# Side-chain swaps in a minibinder against a class II aldolase domain

The starting design was a 65-residue minibinder that laid its first strand alongside a strand of its target, the class II aldolase/adducin N-terminal domain-containing protein from Bacteria division TA06. No binder here was made or tested; all structures and binding outcomes were computed.

Target sequence: MTSEFPAHAAIHAVLKRAKPSLRAVLHTHPTHLIALTHLPAYADKPDVVLDRLLRLHPETRFHLPAGVGSIPYRIPGSLELGEATAQALEEFDIVLWKKHGVVAVAESLSRAFDRVEVLAKAAEIYLAVLAAGQDPTLIEGDQMALTREAYRRRARGEVTERTDSNR

Starting binder: GEVKLDDEGSVVSEYADNIEEAKEIFENWKKIAKERDVPAVLEIFLDEEMMVVFVYNDEELEEFL

A model of the two together, with the target as the first chain:
Amino acid sequence: MTSEFPAHAAIHAVLKRAKPSLRAVLHTHPTHLIALTHLPAYADKPDVVLDRLLRLHPETRFHLPAGVGSIPYRIPGSLELGEATAQALEEFDIVLWKKHGVVAVAESLSRAFDRVEVLAKAAEIYLAVLAAGQDPTLIEGDQMALTREAYRRRARGEVTERTDSNR
Amino acid sequence: GEVKLDDEGSVVSEYADNIEEAKEIFENWKKIAKERDVPAVLEIFLDEEMMVVFVYNDEELEEFL
Repeated sequence: MTSEFPAHAAIHAVLKRAKPSLRAVLHTHPTHLIALTHLPAYADKPDVVLDRLLRLHPETRFHLPAGVGSIPYRIPGSLELGEATAQALEEFDIVLWKKHGVVAVAESLSRAFDRVEVLAKAAEIYLAVLAAGQDPTLIEGDQMALTREAYRRRARGEVTERTDSNR
Repeated sequence: GEVKLDDEGSVVSEYADNIEEAKEIFENWKKIAKERDVPAVLEIFLDEEMMVVFVYNDEELEEFL
């Protein structure tokens, strides 16, 4: 058993009840997401930082439609960490463990990796813009809504003449 | 021997209803781990009370029941 076994067991119990099609759990340590949780802005208002993260790249919110959860620092392997994570995964499909790592859930391990990778890319972009001494500009609300609808149509298998002209 | 799990590496798990499904999960995971070049421990939860552990590290598979 891993030191994170209590977290995985608690998560699978919640998923079986609340999200039975989500059978895969991934815990990993993506550098840029961990770095993001060290920002003073994250310590102050993690929800604001995470919302901005979802608006840096068009694919991020598509893979994470429920958004991103945030868990304060808890001792690795503790019951408290596992319980807080399982509770958050009732609402979210991915949560950040402050200064530690991430947990994602999905229908498959491949999909869970996709979720971590898309969020880590957004964090890398965010940190690169900050490192340049700038504040990132975000996809605007009306443009984000149009982007999400376009991705929903693609996910439903819709083929339009505009889709064909974009080949 | 006992398989030591790397607490600092990626940890993955999946729920399976039976041993046959667990074997299918393991075969799919080997492909994913190879494609992503990630040394990871796969834990499979069987019937919530049992765990089958597969460790991918190039050489050996070890199963706990």

Binder V11, S13 and Y15 formed backbone hydrogen bonds with target H27, V25 and R23. On one side of this pairing, the binder's first helix brought W29, I32 and R36 to the patch around target L109 and F113. On the other, binder F45 rested against the target helix bearing F5, H8, A9 and H12. Each candidate was built on the incumbent, the best design so far, and compared with it.

## Candidate 1: E8D and L42F

Binder E8, in a loop, had no lasting target contact, and L42, on the second strand, only grazed target L109. The modeled complex suggested that E8D with L42F left binding about the same, so the starting design stayed.

The shorter D8 brushed target H29, F42 made no stable contact, and binder S10 settled against target T28. Both swaps probably lay too far toward the margins to matter.

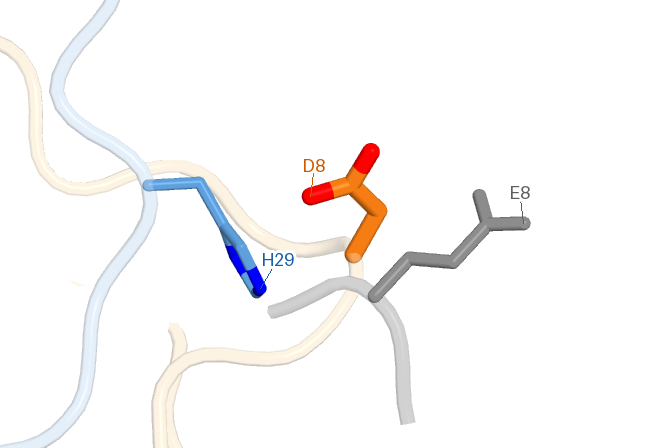
E8D near target H29, with the old side chain in gray, the new one in orange and target residues in blue. In every panel, a dashed line is a polar contact in that particular model; a bond that most other predictions lack is treated as absent in the text.

## Candidate 2: S10N and E14F

Binder loop residue S10 hydrogen-bonded to target T28, while E14, on the first strand, lay against target R23 and A24. S10N and E14F were assessed together. Predicted verdict: a gain, and a new incumbent.

N10 rested on target T28 and hydrogen-bonded to H29. F14 kept the old contacts and also reached target L109, a natural partner for an aromatic ring. Either swap could have supplied the benefit.

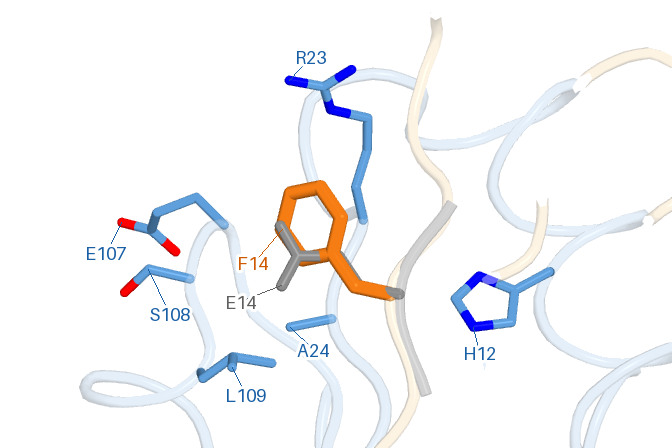
E14F beside target R23, A24 and L109.

## Candidate 3: V11L

V11L lengthened a first-strand residue that touched target T2 and H8 and paired with the H27 backbone. The binder was now predicted to bind less readily, and V11 stayed.

L11 kept those contacts and added a backbone hydrogen bond to target H8. Elsewhere, binder L5 and D6 gained contacts, but V12 left target L26, I32 left target L109, and R36 lost its bond to the target S110 backbone. Leucine may have disturbed how the strand sat.

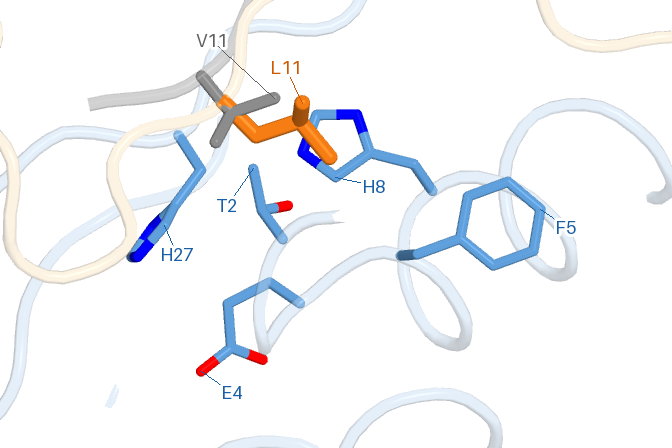
V11L among target T2, H8 and H27.

## Candidate 4: V3N and R36L

Binder V3 sat in a loop without a regular partner. R36, on the first helix, hydrogen-bonded to target S110, leaned on F113 and formed salt bridges with D114 and E117. Predicted binding was examined for V3N with R36L, and the result was a loss relative to the incumbent.

Neither new residue engaged the target, and binder V12, F14 and W29 each shed a contact. Removing arginine's reach and charge beside two acidic residues was the likelier cause, though it was not isolated.

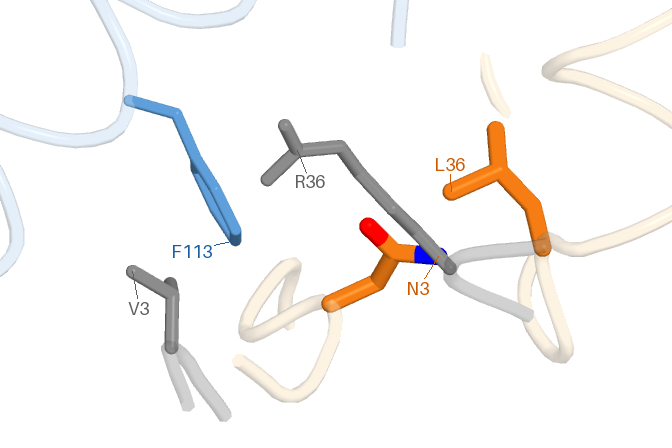
R36L and V3N with target F113, the old binder laid onto the new pose.

## Candidate 5: V11I

V11I added one carbon to the binder valine lying against target T2 and H8. The modeled complex suggested that this loosened binding, and the swap was dropped.

I11 preserved those contacts and the pairing with target H27, and also touched target E4. The contacts did not explain the loss. Isoleucine suits strands well, so its result alongside leucine's hinted at a size limit.

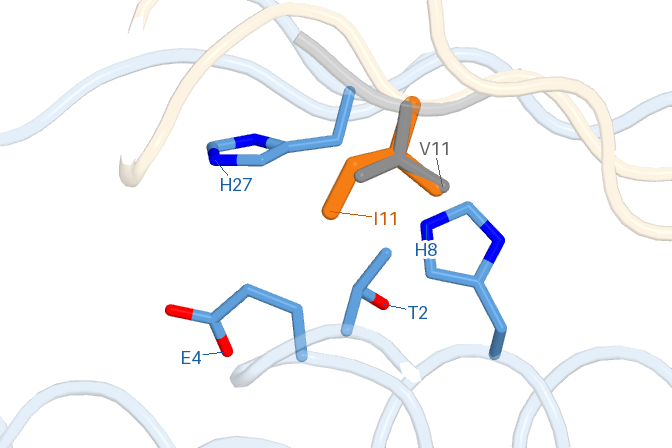
V11I with target T2, E4, H8 and H27.

## Candidate 6: V12H

V12H put a polar ring on the first strand, where valine nestled against target L26 and L109. Predicted verdict: a loss, leaving the incumbent in place.

Binder H12 retained target L26 but lost L109, as did binder I32, and R36 lost its bond to the target S110 backbone. Binder N10 and V11 gained hydrogen bonds, apparently too little compensation. Histidine probably fitted poorly between the two leucines.

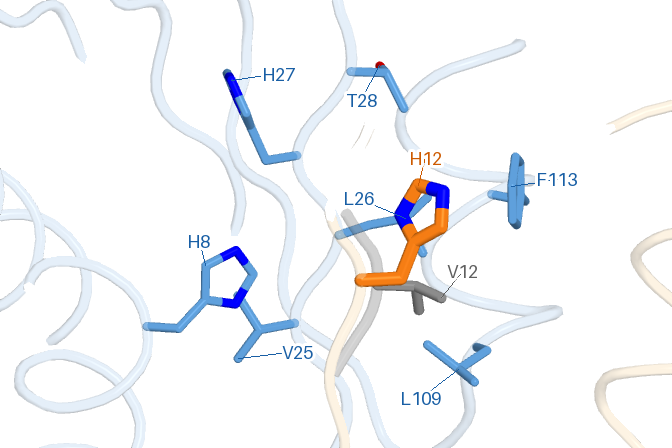
V12H near target L26, L109 and F113.

## Candidate 7: F54M

F54M replaced a third-strand residue that had no persistent contact with the target. The binder was expected to bind much as before, and the swap was not kept.

M54 found no partner either. Binder E43 lost its hydrogen bonds to target T2, which suggested that they contributed little.

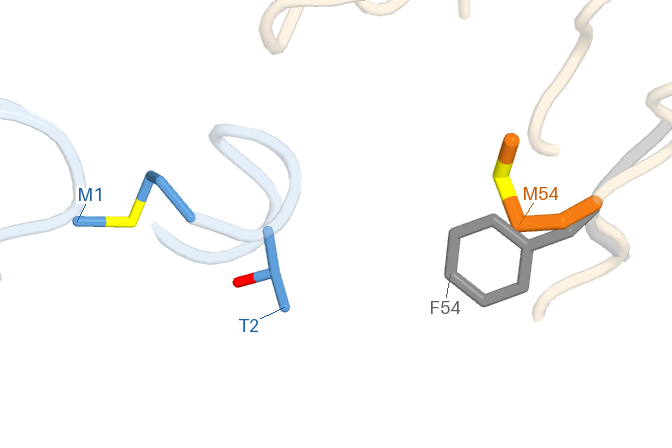
F54M with target M1 and T2.

## Candidate 8: Y15E and W29A

Binder Y15, on the first strand, touched target H12, K16 and R23, hydrogen-bonding to K16 and the R23 backbone. W29, on the first helix, covered target L109 and F113. Binding was computed for Y15E with W29A, and the result was a large loss relative to the incumbent.

The candidate could not be placed reliably, so its contacts were unknown. Stripping aromatic surface from both strand and helix plausibly removed too much support, but the two effects could not be separated.

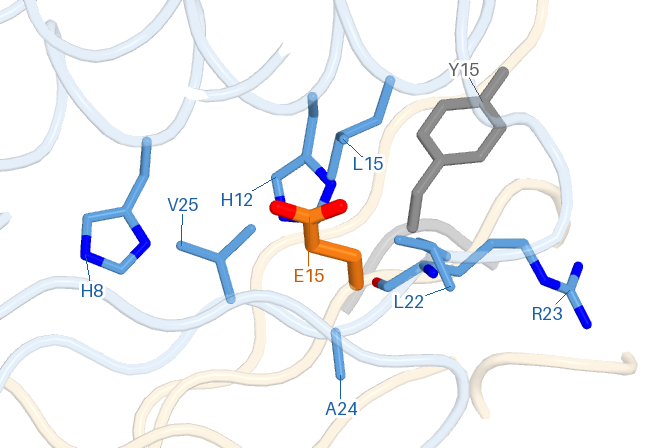
Y15E near target H12, R23 and V25, the variant laid onto the earlier design's pose.

## Candidate 9: V12F and F45S

Binder V12 met target L26 and L109, and F45, on the second strand, lay across target F5, H8, A9 and H12. The modeled complex suggested that V12F with F45S weakened binding, and neither was retained.

F12 added target F113 to its partners, while S45 only skimmed target F5. Binder N10, F14 and V41 each lost a contact. Serine probably left the target helix uncovered, although bulk at position 12 could also have hurt.

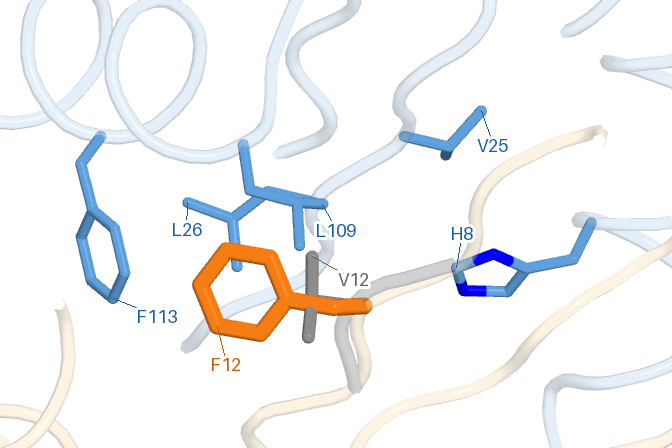
V12F beside target L26, L109 and F113.

## Candidate 10: R36Y and F45M

R36Y replaced the binder's link to target S110, F113, D114 and E117, and F45M replaced the ring resting on target F5, H8, A9 and H12. Predicted verdict: a large loss, and both were discarded.

No dependable binding arrangement emerged. Tyrosine lacks arginine's charge and methionine lacks a flat face, so both flanks of the paired strand may have suffered.

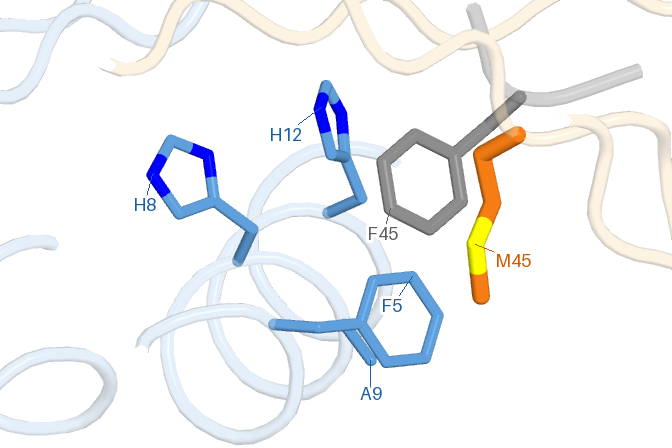
F45M with target F5, H8, A9 and H12.

## Candidate 11: A33L

A33L enlarged a first-helix alanine that made no sustained target contact. The binder was now predicted to bind far more readily, and it became the incumbent.

L33 reached target L109 and F113, apparently filling space over this hydrophobic patch. Nearby contacts rearranged: binder W29 traded target F113 for A24, F14 released target L109, and E21 gained a salt bridge with target R167. As the only swap, A33L earned the credit.

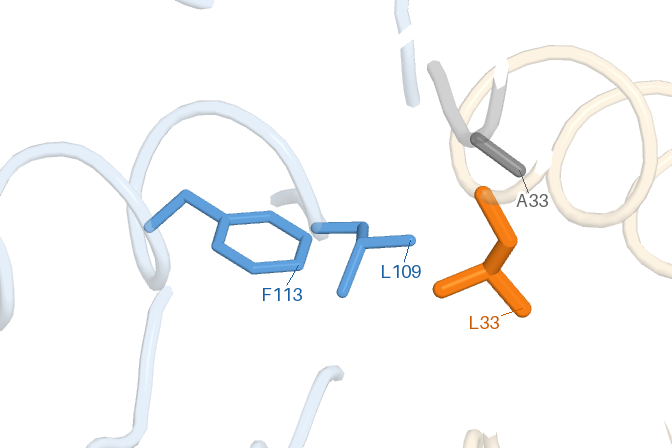
A33L beside target L109 and F113.

## Candidate 12: E21D and R36Y

On the binder's first helix, E21 formed salt bridges with target R23 and R167, while R36 lay on target F113 and paired with E117. Predicted binding was examined for E21D with R36Y, and it fell far below that of the incumbent, which stayed.

The placement was too uncertain to read contacts from. Aspartate keeps the charge but shortens its reach, and tyrosine is neutral, so salt bridges may have failed at both sites.

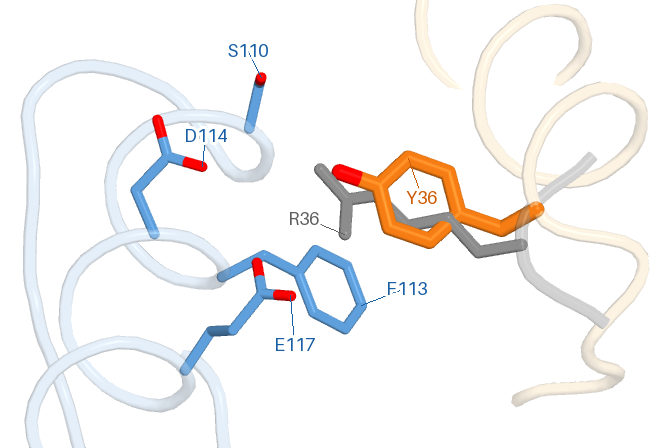
R36Y with target S110, F113, D114 and E117.

## Candidate 13: N10T and M51I

Binder N10 touched target T28 and hydrogen-bonded to H29, and M51, on the third strand, touched target F5. The modeled complex suggested that N10T with M51I made little difference to binding, so the incumbent stood.

T10 rested on target T28 and hydrogen-bonded to it, while I51 lost contact. The binder shifted, bringing V3 and F14 onto target L109 but taking V12 off target L26. Gains and losses may have cancelled.

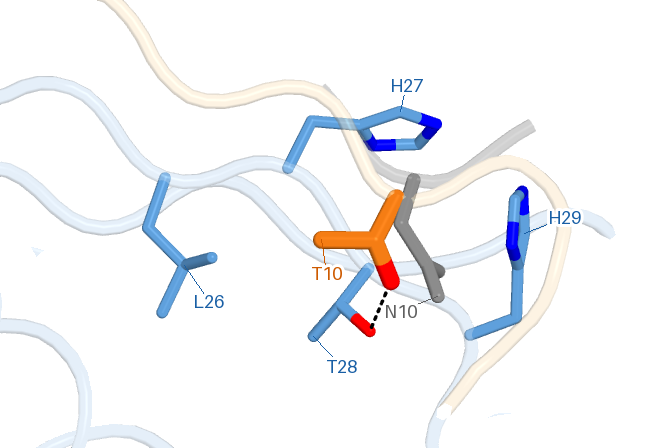
N10T along target L26, H27, T28 and H29.

## Candidate 14: L33F and R36E

In the binder's first helix, L33 covered target L109 and F113, and R36 engaged target F113 and E117. L33F and R36E were assessed together. Predicted verdict: a large loss, with neither carried forward.

The model gave no trustworthy pose. Glutamate would be expected to repel target D114 and E117, and phenylalanine might have overfilled the leucine's space. Their shares remained unresolved.

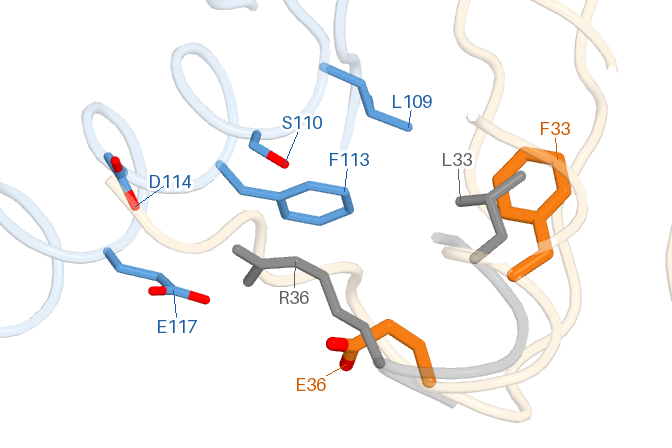
R36E and L33F near target L109, F113, D114 and E117, the variant laid onto the earlier design's pose.

## Candidate 15: D6F and N57K

Binder loop residue D6 only brushed target H29, and N57, on the third strand, had no stable target partner. With D6F and N57K, the binder was predicted to bind more readily, and both swaps entered the incumbent.

F6 settled against target T28, F113, V116 and E117. Its neighbor L5 now met target P30, E117 and A120, although binder N10 no longer leaned on target T28. K57 remained unengaged. Nonpolar anchoring of the loop was the likely explanation, but D6F was never tried alone.

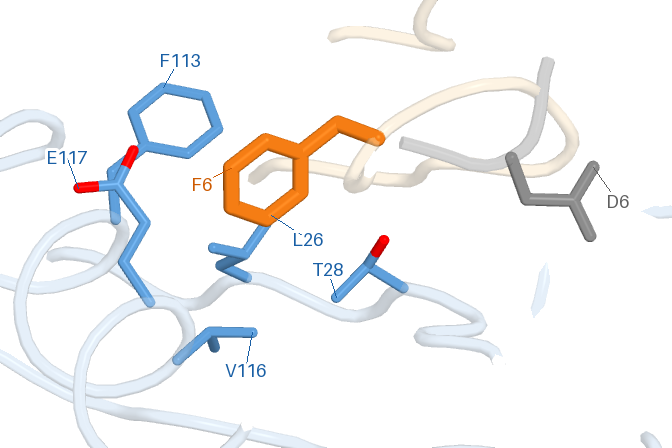
D6F with target T28, F113, V116 and E117, the old binder laid onto the new pose.

## Candidate 16: L5I and D58Q

Binder L5 lay against target P30, E117 and A120, while D58, in another loop, had no consistent contact. Binding was computed for L5I with D58Q, and the result was a loss relative to the incumbent.

Neither new residue held the target. The binder shifted, and F6 left target T28, F113 and V116, though binder N10 and F14 regained contacts. Isoleucine branches closer to the backbone and may have unseated the loop; an effect of D58Q was not excluded.

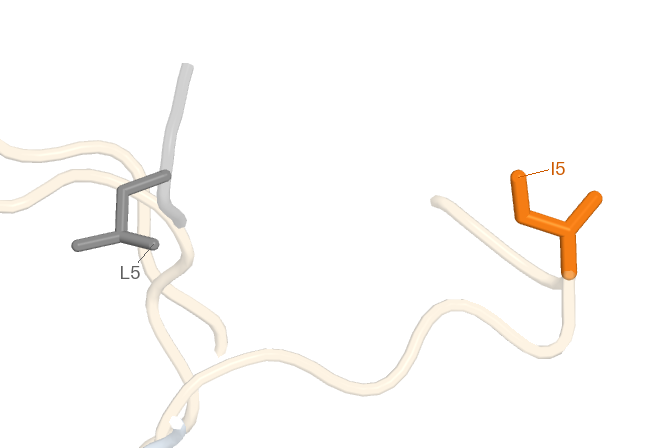
L5I, the old binder laid onto the new pose, with no target residue close enough to draw.

## The design with D6F, S10N, E14F, A33L and N57K

Candidate 15 was the best overall, with a confidently modeled interface and far better predicted binding than the start.

Final binder: GEVKLFDEGNVVSFYADNIEEAKEIFENWKKILKERDVPAVLEIFLDEEMMVVFVYKDEELEEFL

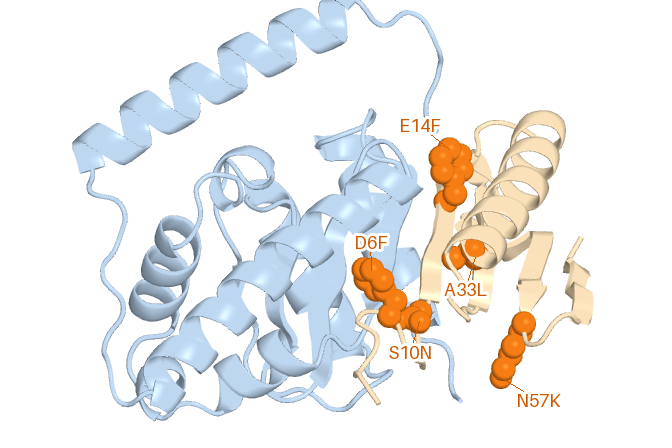
The whole final complex, with the target in pale blue, the binder in pale orange and side chains that differ from the start as orange spheres.

The predictions favored a binder strand paired with target R23, V25 and H27 through positions 15, 13 and 11, with nonpolar side chains on both flanks. Leucine at binder 33 gave the clearest gain, joining V12, W29 and I32 on the target's L109 and F113 patch. Binder L5 and F6 extended the coverage toward target V116 and A120, while aromatic Y15 and F45 met the helix around target H12. Complementary charges bordered these surfaces, with binder R36 facing target E117 and binder E21 facing target R23 and R167. Binder N10 and F14 helped as a pair, and K57 had no evident role.

The predictions disfavored leucine or isoleucine at binder 11 and histidine at 12. Every candidate that replaced R36 or F45 also fared worse, as did those carrying L5I, E21D, L33F, V12F, or Y15E with W29A, although all of these were paired swaps whose individual costs remained uncertain.